Student: The target is isopentenyl-diphosphate delta-isomerase from Bacteroidota: MERNKVILVDENDSVLGEMDKIDAHKQGHLHRAFSVFIFNNKGELLLQQRAEQKYHGAGLWTNTCCSHPQPGEDVLTSAEERLNHEMGLQSTLKFSHAFVYKSEVENNLIEHEYDHVFTGYIAGEPNINKDEVQDYKWMSLSEILEDIKNSPEIYTSWFKIALPQVIIDMEKNVL

The starting nanobody, numbered sequentially along its chain, is: EVQLVESGGGLVQAGGSLRLSCVASGITDDLDFMAWYRQPPGNERDWVATIFDEQTQYADSVKGRFTVSRDNAKNTLYLQMNSLEPEDTATYYCWDVLEKIWGQGTLVTVSS

This is the structural model for those sequences.
């Protein structure tokens, strides 16, 4: 199935309709998205490096997996499917938080997303799909936060916005 | 070793304001990733606000009324609390997210 649509939503994540993915980004329409953060037993986060052919953020480092549910898709199920497709992983995902994000990006595109953030755990290595992902690495949270301060341009904007709250949400469950 | 000490709590009437301080001692990383939590009497500790670099986030219950800020020259984290409600009554703690260190807490009581 071709993944060329997005679900349009309001600020409460109520469905308003659907639109071509590129058109939604050209016009800055608010649409549903998801971000997946996978951890190992050492507490390290699995990062992906986006493939060079991605329509924006090519070559940048980001969270484990992110994409858009297609019309009619459940956001959690879509996140699980894309995690498997891009990273060769299966994990039981847990909802962390959601946030609205708007930013101008390359090629006169606008990210305007209602982003659903999920976390999960694995005890193995990814098997990346080179069509989508050019590299991966595991990093500790402190290394990531330091690297973001020193080299912010190598990371996607949504990753930098989402990460602090992911860390807080994980610690709520441990504290 | 890092230690965090909160102050500024007390008794205040509903609608009033308080400013809490959290002073860090020891080696700190400019308080880059800090949070405020609160523990209402007889309840679990609830997240209130986070500051990471220039980003701030707030629990829905305090959004628009509370403001987190920091002064790295003084190694101090602040929580400005306005329009206080009885439901804000709690012991307030600062939390250094990376070092995993809690302060001792400061009690805020909001009377109706």
């Amino acid at each position: 199935m071709e993944r060329n649509k997005v679900i349009l939503v309001d600020e409460n994540d109520s469905v308003l309709g659907e639109m071509d993915k590129i058109d939604a980004h050209k016009q800055g329409h608010l649409h549903r998205a998801f971000s997946v953060f996978i951890f190992n037993n050492k507490g390290e986060l699995l990062l992906q490096q986006r493939a060079e052919q991605k329509y924006h953020g090519a070559g940048l480092w980001t969270n484990t997996c992110c994409s858009h549910p297609q019309p009619g898709e459940d956001v959690l199920t879509s996140a699980e499917e894309r995690l498997n497709h891009e990273m060769g992983l299966q994990s039981t995902l847990k909802f962390s938080h959601a946030f609205v994000y708007k930013s101008e990006v390359e090629n006169n595109l606008i990210e305007h997303e209602y982003d659903h953030v999920f976390t999960g755990y694995i005890a193995g290595e990814p098997n990346i799909n080179k069509d989508e992902v050019q590299d991966y690495k595991w990093m500790s949270l402190s290394e990531i936060l330091e690297d973001i301060k020193n080299s912010p341009e190598i990371y996607t904007s949504w990753f930098k916005i989402a990460l602090p709250q992911v860390i807080i949400d994980m610690e709520k469950n441990v504290l | 070793e890092v230690q965090l000490v909160e102050s500024g709590g007390g008794l205040v009437q509903a609608g009033g304001s308080l400013r809490l301080s959290c002073v860090a001692s020891g080696i700190t990383d400019d308080l880059d990733f800090m949070a405020w939590y609160r523990q209402p009497p007889g309840n679990e500790r609830d997240w209130v606000a986070t500051i990471f670099d220039e980003q701030t986030q707030y629990a829905d219950s305090v959004k628009g009324r509370f403001t987190v800020s920091r002064d790295n020259a003084k190694n101090t984290l602040y929580l400005q609390m306005n329009s206080l409600e009885p439901e804000d009554t709690a012991t307030y703690y600062c939390w250094d997210v990376l070092e995993k260190i809690w302060g001792q807490g400061t009690l805020v009581t909001v009377s109706s």

Tutor: Every effect comes from comparing predicted interfaces, so structures and outcomes alike are computed rather than measured.

Student: What is the impact of D32S, F33L, T50I and Q57N on this nanobody's binding strength?

Tutor: Predicted binding strength decreases, so the start remains the running best. There, binder D32 forms a salt bridge with target K149, while F33 lies against the target's nonpolar L145, P164, I167 and I168. Binder T50 and Q57 meet target I168 and Q165, respectively. The new design cannot be placed reliably, and no single replacement can be blamed.

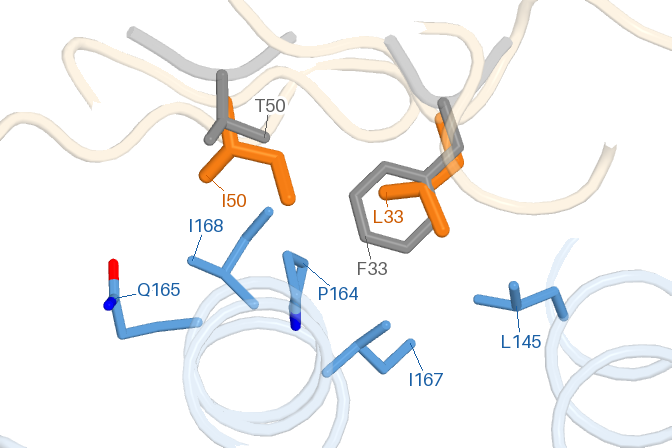
F33L and T50I near target L145, P164 and I168, with old side chains gray, new ones orange and target residues blue. The close-ups each come from a single predicted structure, whose polar contacts are dashed; some don't hold up in repeat predictions, and the text doesn't count them.

Student: How would you describe the impact of W95Y on binding?

Tutor: Strongly positive, the prediction says. In CDR3, the tryptophan rests against target E171. Tyrosine keeps that contact and adds a hydrogen bond to the same glutamate. Its hydroxyl is a good donor for a carboxylate, which plausibly explains the gain. W95Y is carried forward in the new running best.

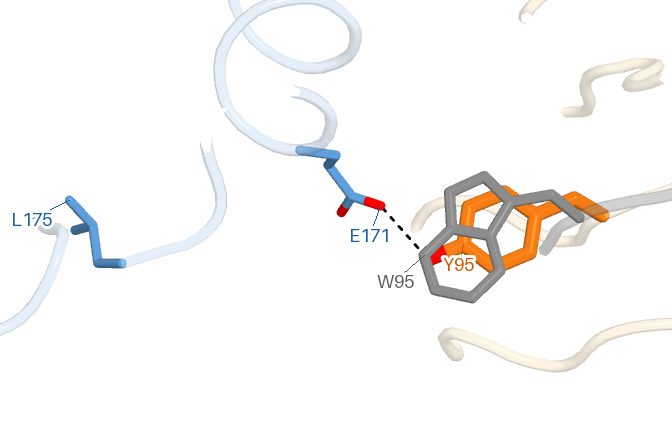
W95Y beside target E171 and L175.

Student: With F33W, T50A and V97I, would you call the result a stronger or weaker binder?

Tutor: Much weaker, as modelled. Binder T50 in CDR2 and V97 in CDR3 both touch target I168, as does F33 in CDR1. Enlarging positions 33 and 97 may crowd that shared spot, but no dependable arrangement emerges to confirm it.

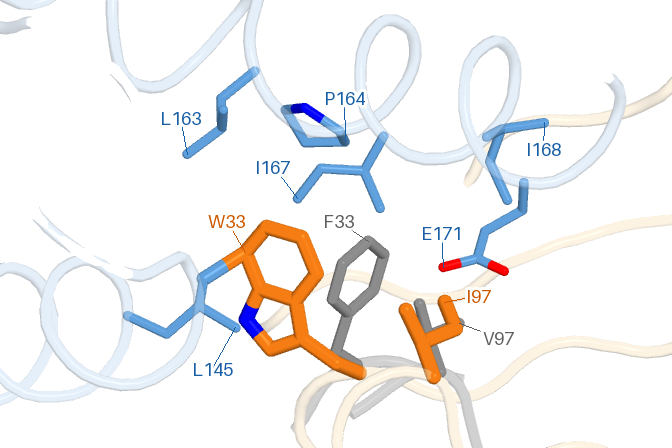
F33W and V97I near target L145, P164, I167 and I168.

Student: What do D32T, F33M, T50I and Y95M do to binding strength?

Tutor: Computed binding strength falls sharply. Binder T32 loses the salt bridge to target K149, and M95 loses the hydrogen bond to target E171. Binder M33 keeps most of the nonpolar patch, I50 reaches target P164 as well as I168, and binder L31 and L98 pick up contacts. The extra packing seems not to repay the polar losses, though the replacements are not separated.

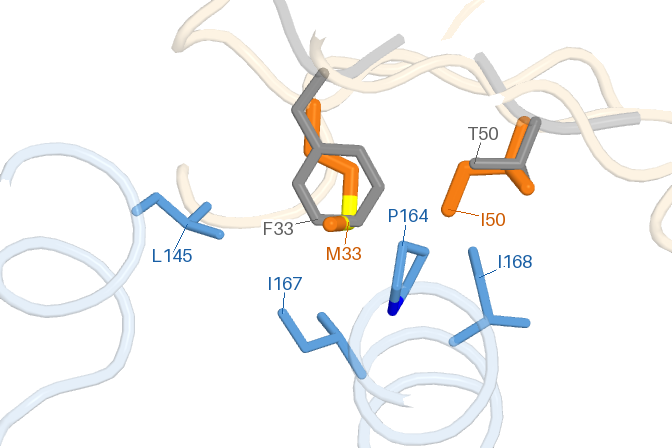
F33M and T50I against target L145, P164, I167 and I168.

Student: How would you describe the effect of T50P, F52W, V97S and K100D?

Tutor: Very negative in the prediction, with no trustworthy placement. In the running best, binder T50 and V97 touch target I168, F52 sits on target L145 and P164, and K100 pairs with target E171. Aspartate at 100 could turn that attraction into repulsion, and proline could distort the strand at 50, but both are inferences.

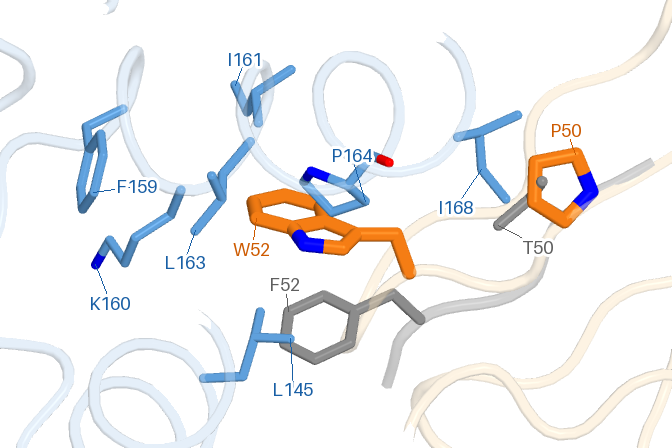
F52W and T50P, with the variant laid onto the earlier design's pose, near target L145, P164 and I168.

Student: Would F52V alone give a stronger or weaker binder?

Tutor: A far weaker one is predicted. This CDR2 phenylalanine covers target L145 and P164, whereas valine meets target K160 and I161 with the nanobody docked differently. Valine is still hydrophobic, but probably too short to do the ring's job.

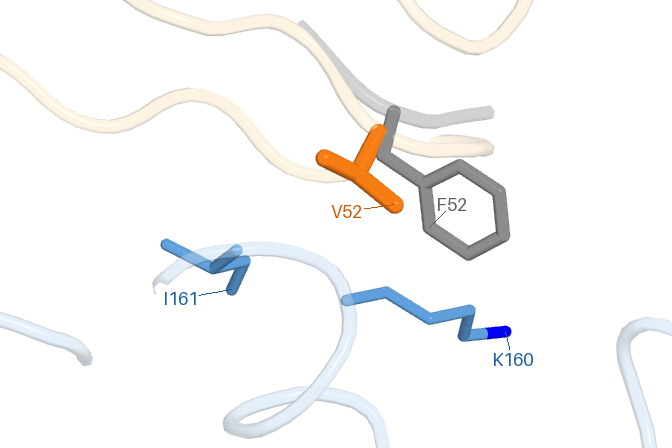
F52V near target K160 and I161, with the old binder laid onto the new pose.

Student: Identify the impact of D32T, F33L, F52S and L98F on binding strength.

Tutor: It is expected to drop steeply. The design removes the charge that pairs with target K149 and the rings lying on target L145 and P164. It also enlarges binder L98, which touches target S142 and L145. Losing the rings is a plausible cause, but the new contacts are too uncertain to read.

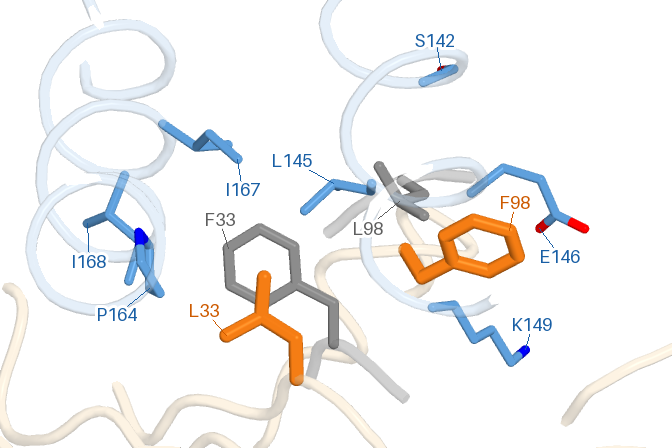
F33L and L98F near target S142, L145, K149 and P164.

Student: How would you describe the impact of L98A?

Tutor: Negligible, going by the prediction, and the running best keeps its leucine. Alanine at this CDR3 position gives up target S142 and L145. Binder D32 also loses its packing against target K149, and F33 its contact with target I168. The contacts alone don't explain so little change, but the leucine appears dispensable.

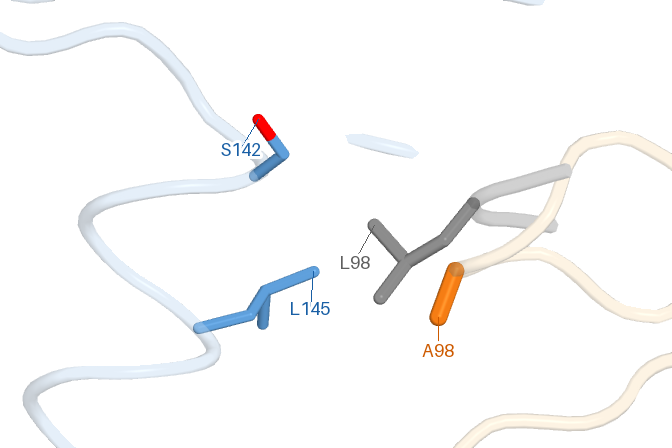
L98A beside target S142 and L145.

Student: If F33Q were made, would the binder be stronger or weaker?

Tutor: Far weaker, as computed, and it finds no convincing position. Phenylalanine offers a broad, rigid face to target L145, P164, I167 and I168. Glutamine's flexible, polar side chain is probably a poor cover for that greasy surface when nothing else compensates.

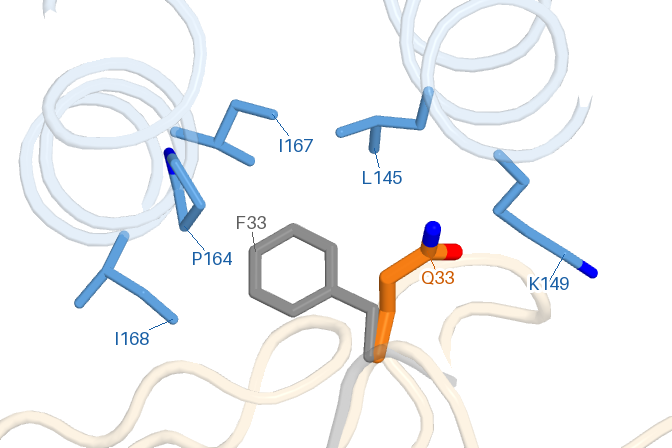
F33Q, with the variant laid onto the earlier design's pose, near target L145, P164, I167 and I168.

Student: What happens to binding strength with D32N, F33Y, V97I and L98R?

Tutor: Predicted strength decreases greatly. Asparagine lacks the charge for a salt bridge with target K149, and arginine brings a positive charge near that lysine, where leucine touches target S142 and L145. Tyrosine adds a hydroxyl at the nonpolar patch, and isoleucine adds bulk by target I168. Any of these might matter, since the modelled complex is unreliable.

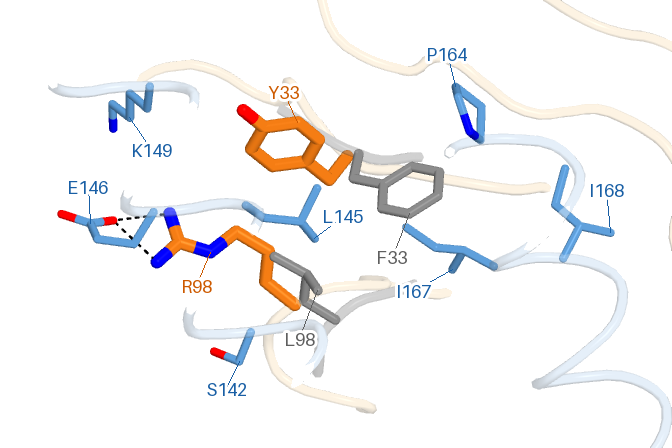
F33Y and L98R near target L145, E146, K149 and I168.

Student: How would you rate the impact of V97E?

Tutor: Strongly negative, as modelled. Valine nestles against target I168, while glutamate ends up close to target E171, where the like charges presumably repel. Binder Y95 loses its hydrogen bond to that residue, and binder F33 and W47 lose some packing. Gains elsewhere, including a salt bridge from binder D30 to target K149, don't make up the difference.

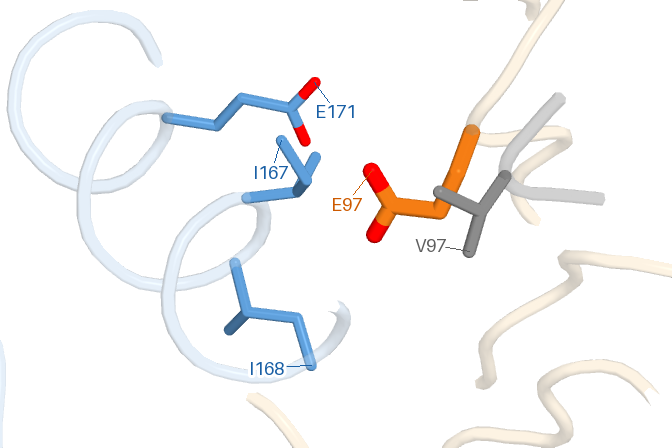
V97E beside target I167, I168 and E171.

Student: Would F52I, Y95H and K100H make a stronger or weaker binder?

Tutor: Much weaker, by prediction, and differently docked. Binder I52 touches target K160 instead of L145 and P164. Binder H95 has no lasting contact, and H100 offers target E171 a hydrogen bond in place of a salt bridge. The docking change echoes F52V, though the shorter, mostly neutral histidines may contribute.

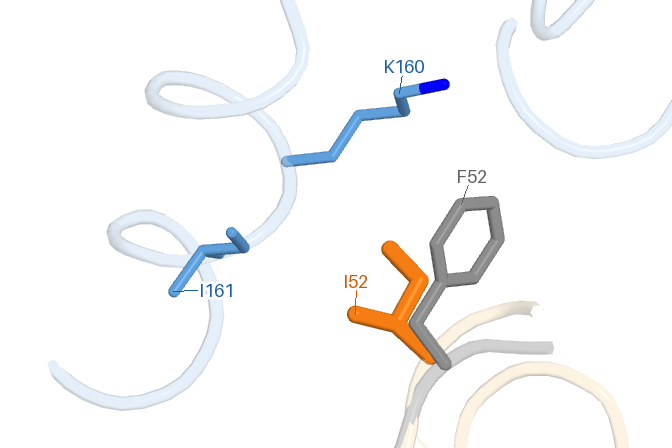
F52I near target K160 and I161, with the old binder laid onto the new pose.

Student: Identify the impact of F33K on binding strength.

Tutor: Modelled strength falls a long way. Of the nonpolar patch, lysine retains only target L145. The nanobody shifts, breaking the salt bridge from its D32 to target K149 and the hydrogen bond from its Q55 to the backbone of target K160. Burying a charge on this patch is probably costly.

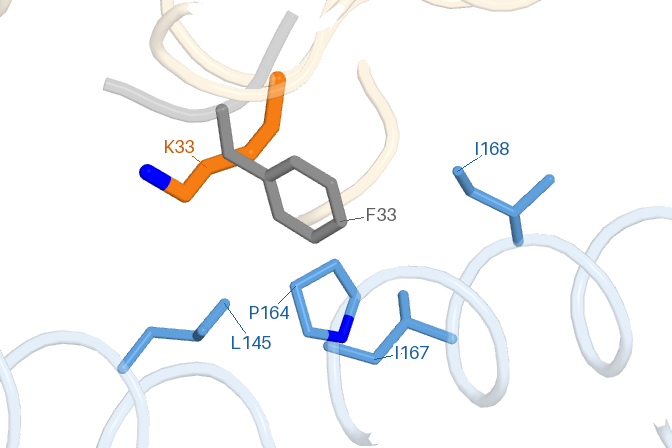
F33K against target L145, P164, I167 and I168.

Student: How would you describe the effect of F52L?

Tutor: Very negative, according to the prediction. The nanobody again docks another way, with leucine on target K160 rather than L145 and P164. Even a large aliphatic side chain fails to substitute, which suggests that phenylalanine's flat shape matters.

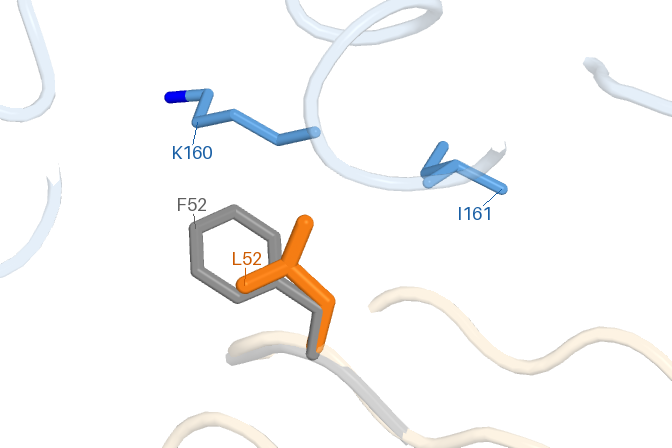
F52L near target K160 and I161, with the old binder laid onto the new pose.

Student: With F33H, T50S, Y95W and L98E, is the result stronger or weaker?

Tutor: Stronger, as predicted, and all four replacements enter the running best. Binder H33 keeps only target L145, but F52 takes over target I167 and I168, perhaps compensating. Binder S50 still touches target I168, and the restored W95 now hydrogen bonds to target E171 and reaches L175, so that bond does not require tyrosine. However, binder E98 sits near the like charge of target E146, binder K100 loses its salt bridge, and binder D32 and V97 lose packing. The contacts don't readily explain this gain.

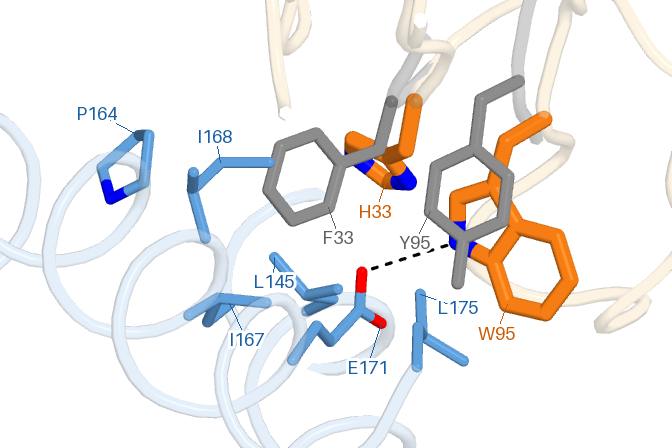
F33H and Y95W near target L145, I168, E171 and L175.

Student: What do H33F, D53L and Q55I do to binding strength?

Tutor: Computed strength increases, making this the running best. Binder F33 again spans target L145, P164, I167 and I168, while F52 trades target I167 and I168 for I148. In CDR2, L53 leans on target K149, where aspartate has no stable contact. Binder I55 exchanges a hydrogen bond to the backbone of target K160 for packing against K160 and I161. Lysine's long hydrocarbon stem can suit such nonpolar partners, although no replacement can be credited alone.

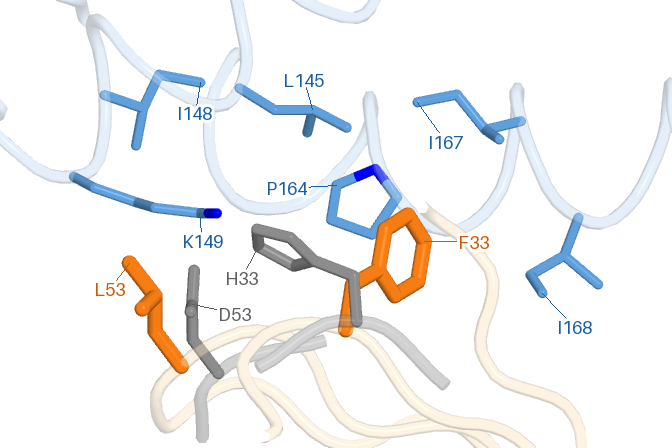
H33F and D53L near target L145, I148, K149 and P164.

Student: Which design is best overall?

Tutor: That last one, predicted to bind far better than the start: EVQLVESGGGLVQAGGSLRLSCVASGITDDLDFMAWYRQPPGNERDWVASIFLEITQYADSVKGRFTVSRDNAKNTLYLQMNSLEPEDTATYYCWDVEEKIWGQGTLVTVSS

Its net replacements are T50S, D53L, Q55I and L98E. The interface is confidently modelled, with binder E98 now forming a salt bridge to target K149 and binder K100 again paired with target E171.

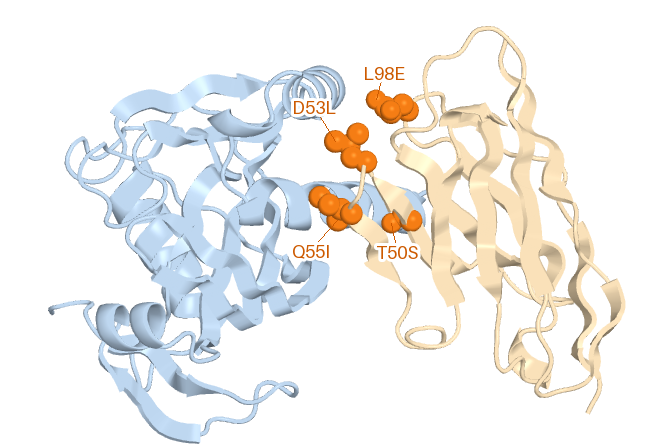
The whole final complex, with the target pale blue, the binder pale orange and side chains that differ from the start as orange spheres.

Student: What does this target want from a binder?

Tutor: The predictions favor phenylalanines at binder positions 33 and 52, covering the helical patch of target L145, P164, I167 and I168. Around them, they favor binder D32 facing target K149, and a hydrogen-bonding tyrosine or tryptophan at 95 joining K100 at target E171. Nonpolar residues at binder 53 and 55, serine at 50 and glutamate at 98 are supported only in combination. The framework completes the surface, with Y37 and W102 on target L175 and W47 on target Q165 and I168.

They disfavor aliphatic side chains at binder position 52, lysine or glutamine at 33, and a negative charge at 97, beside target E171.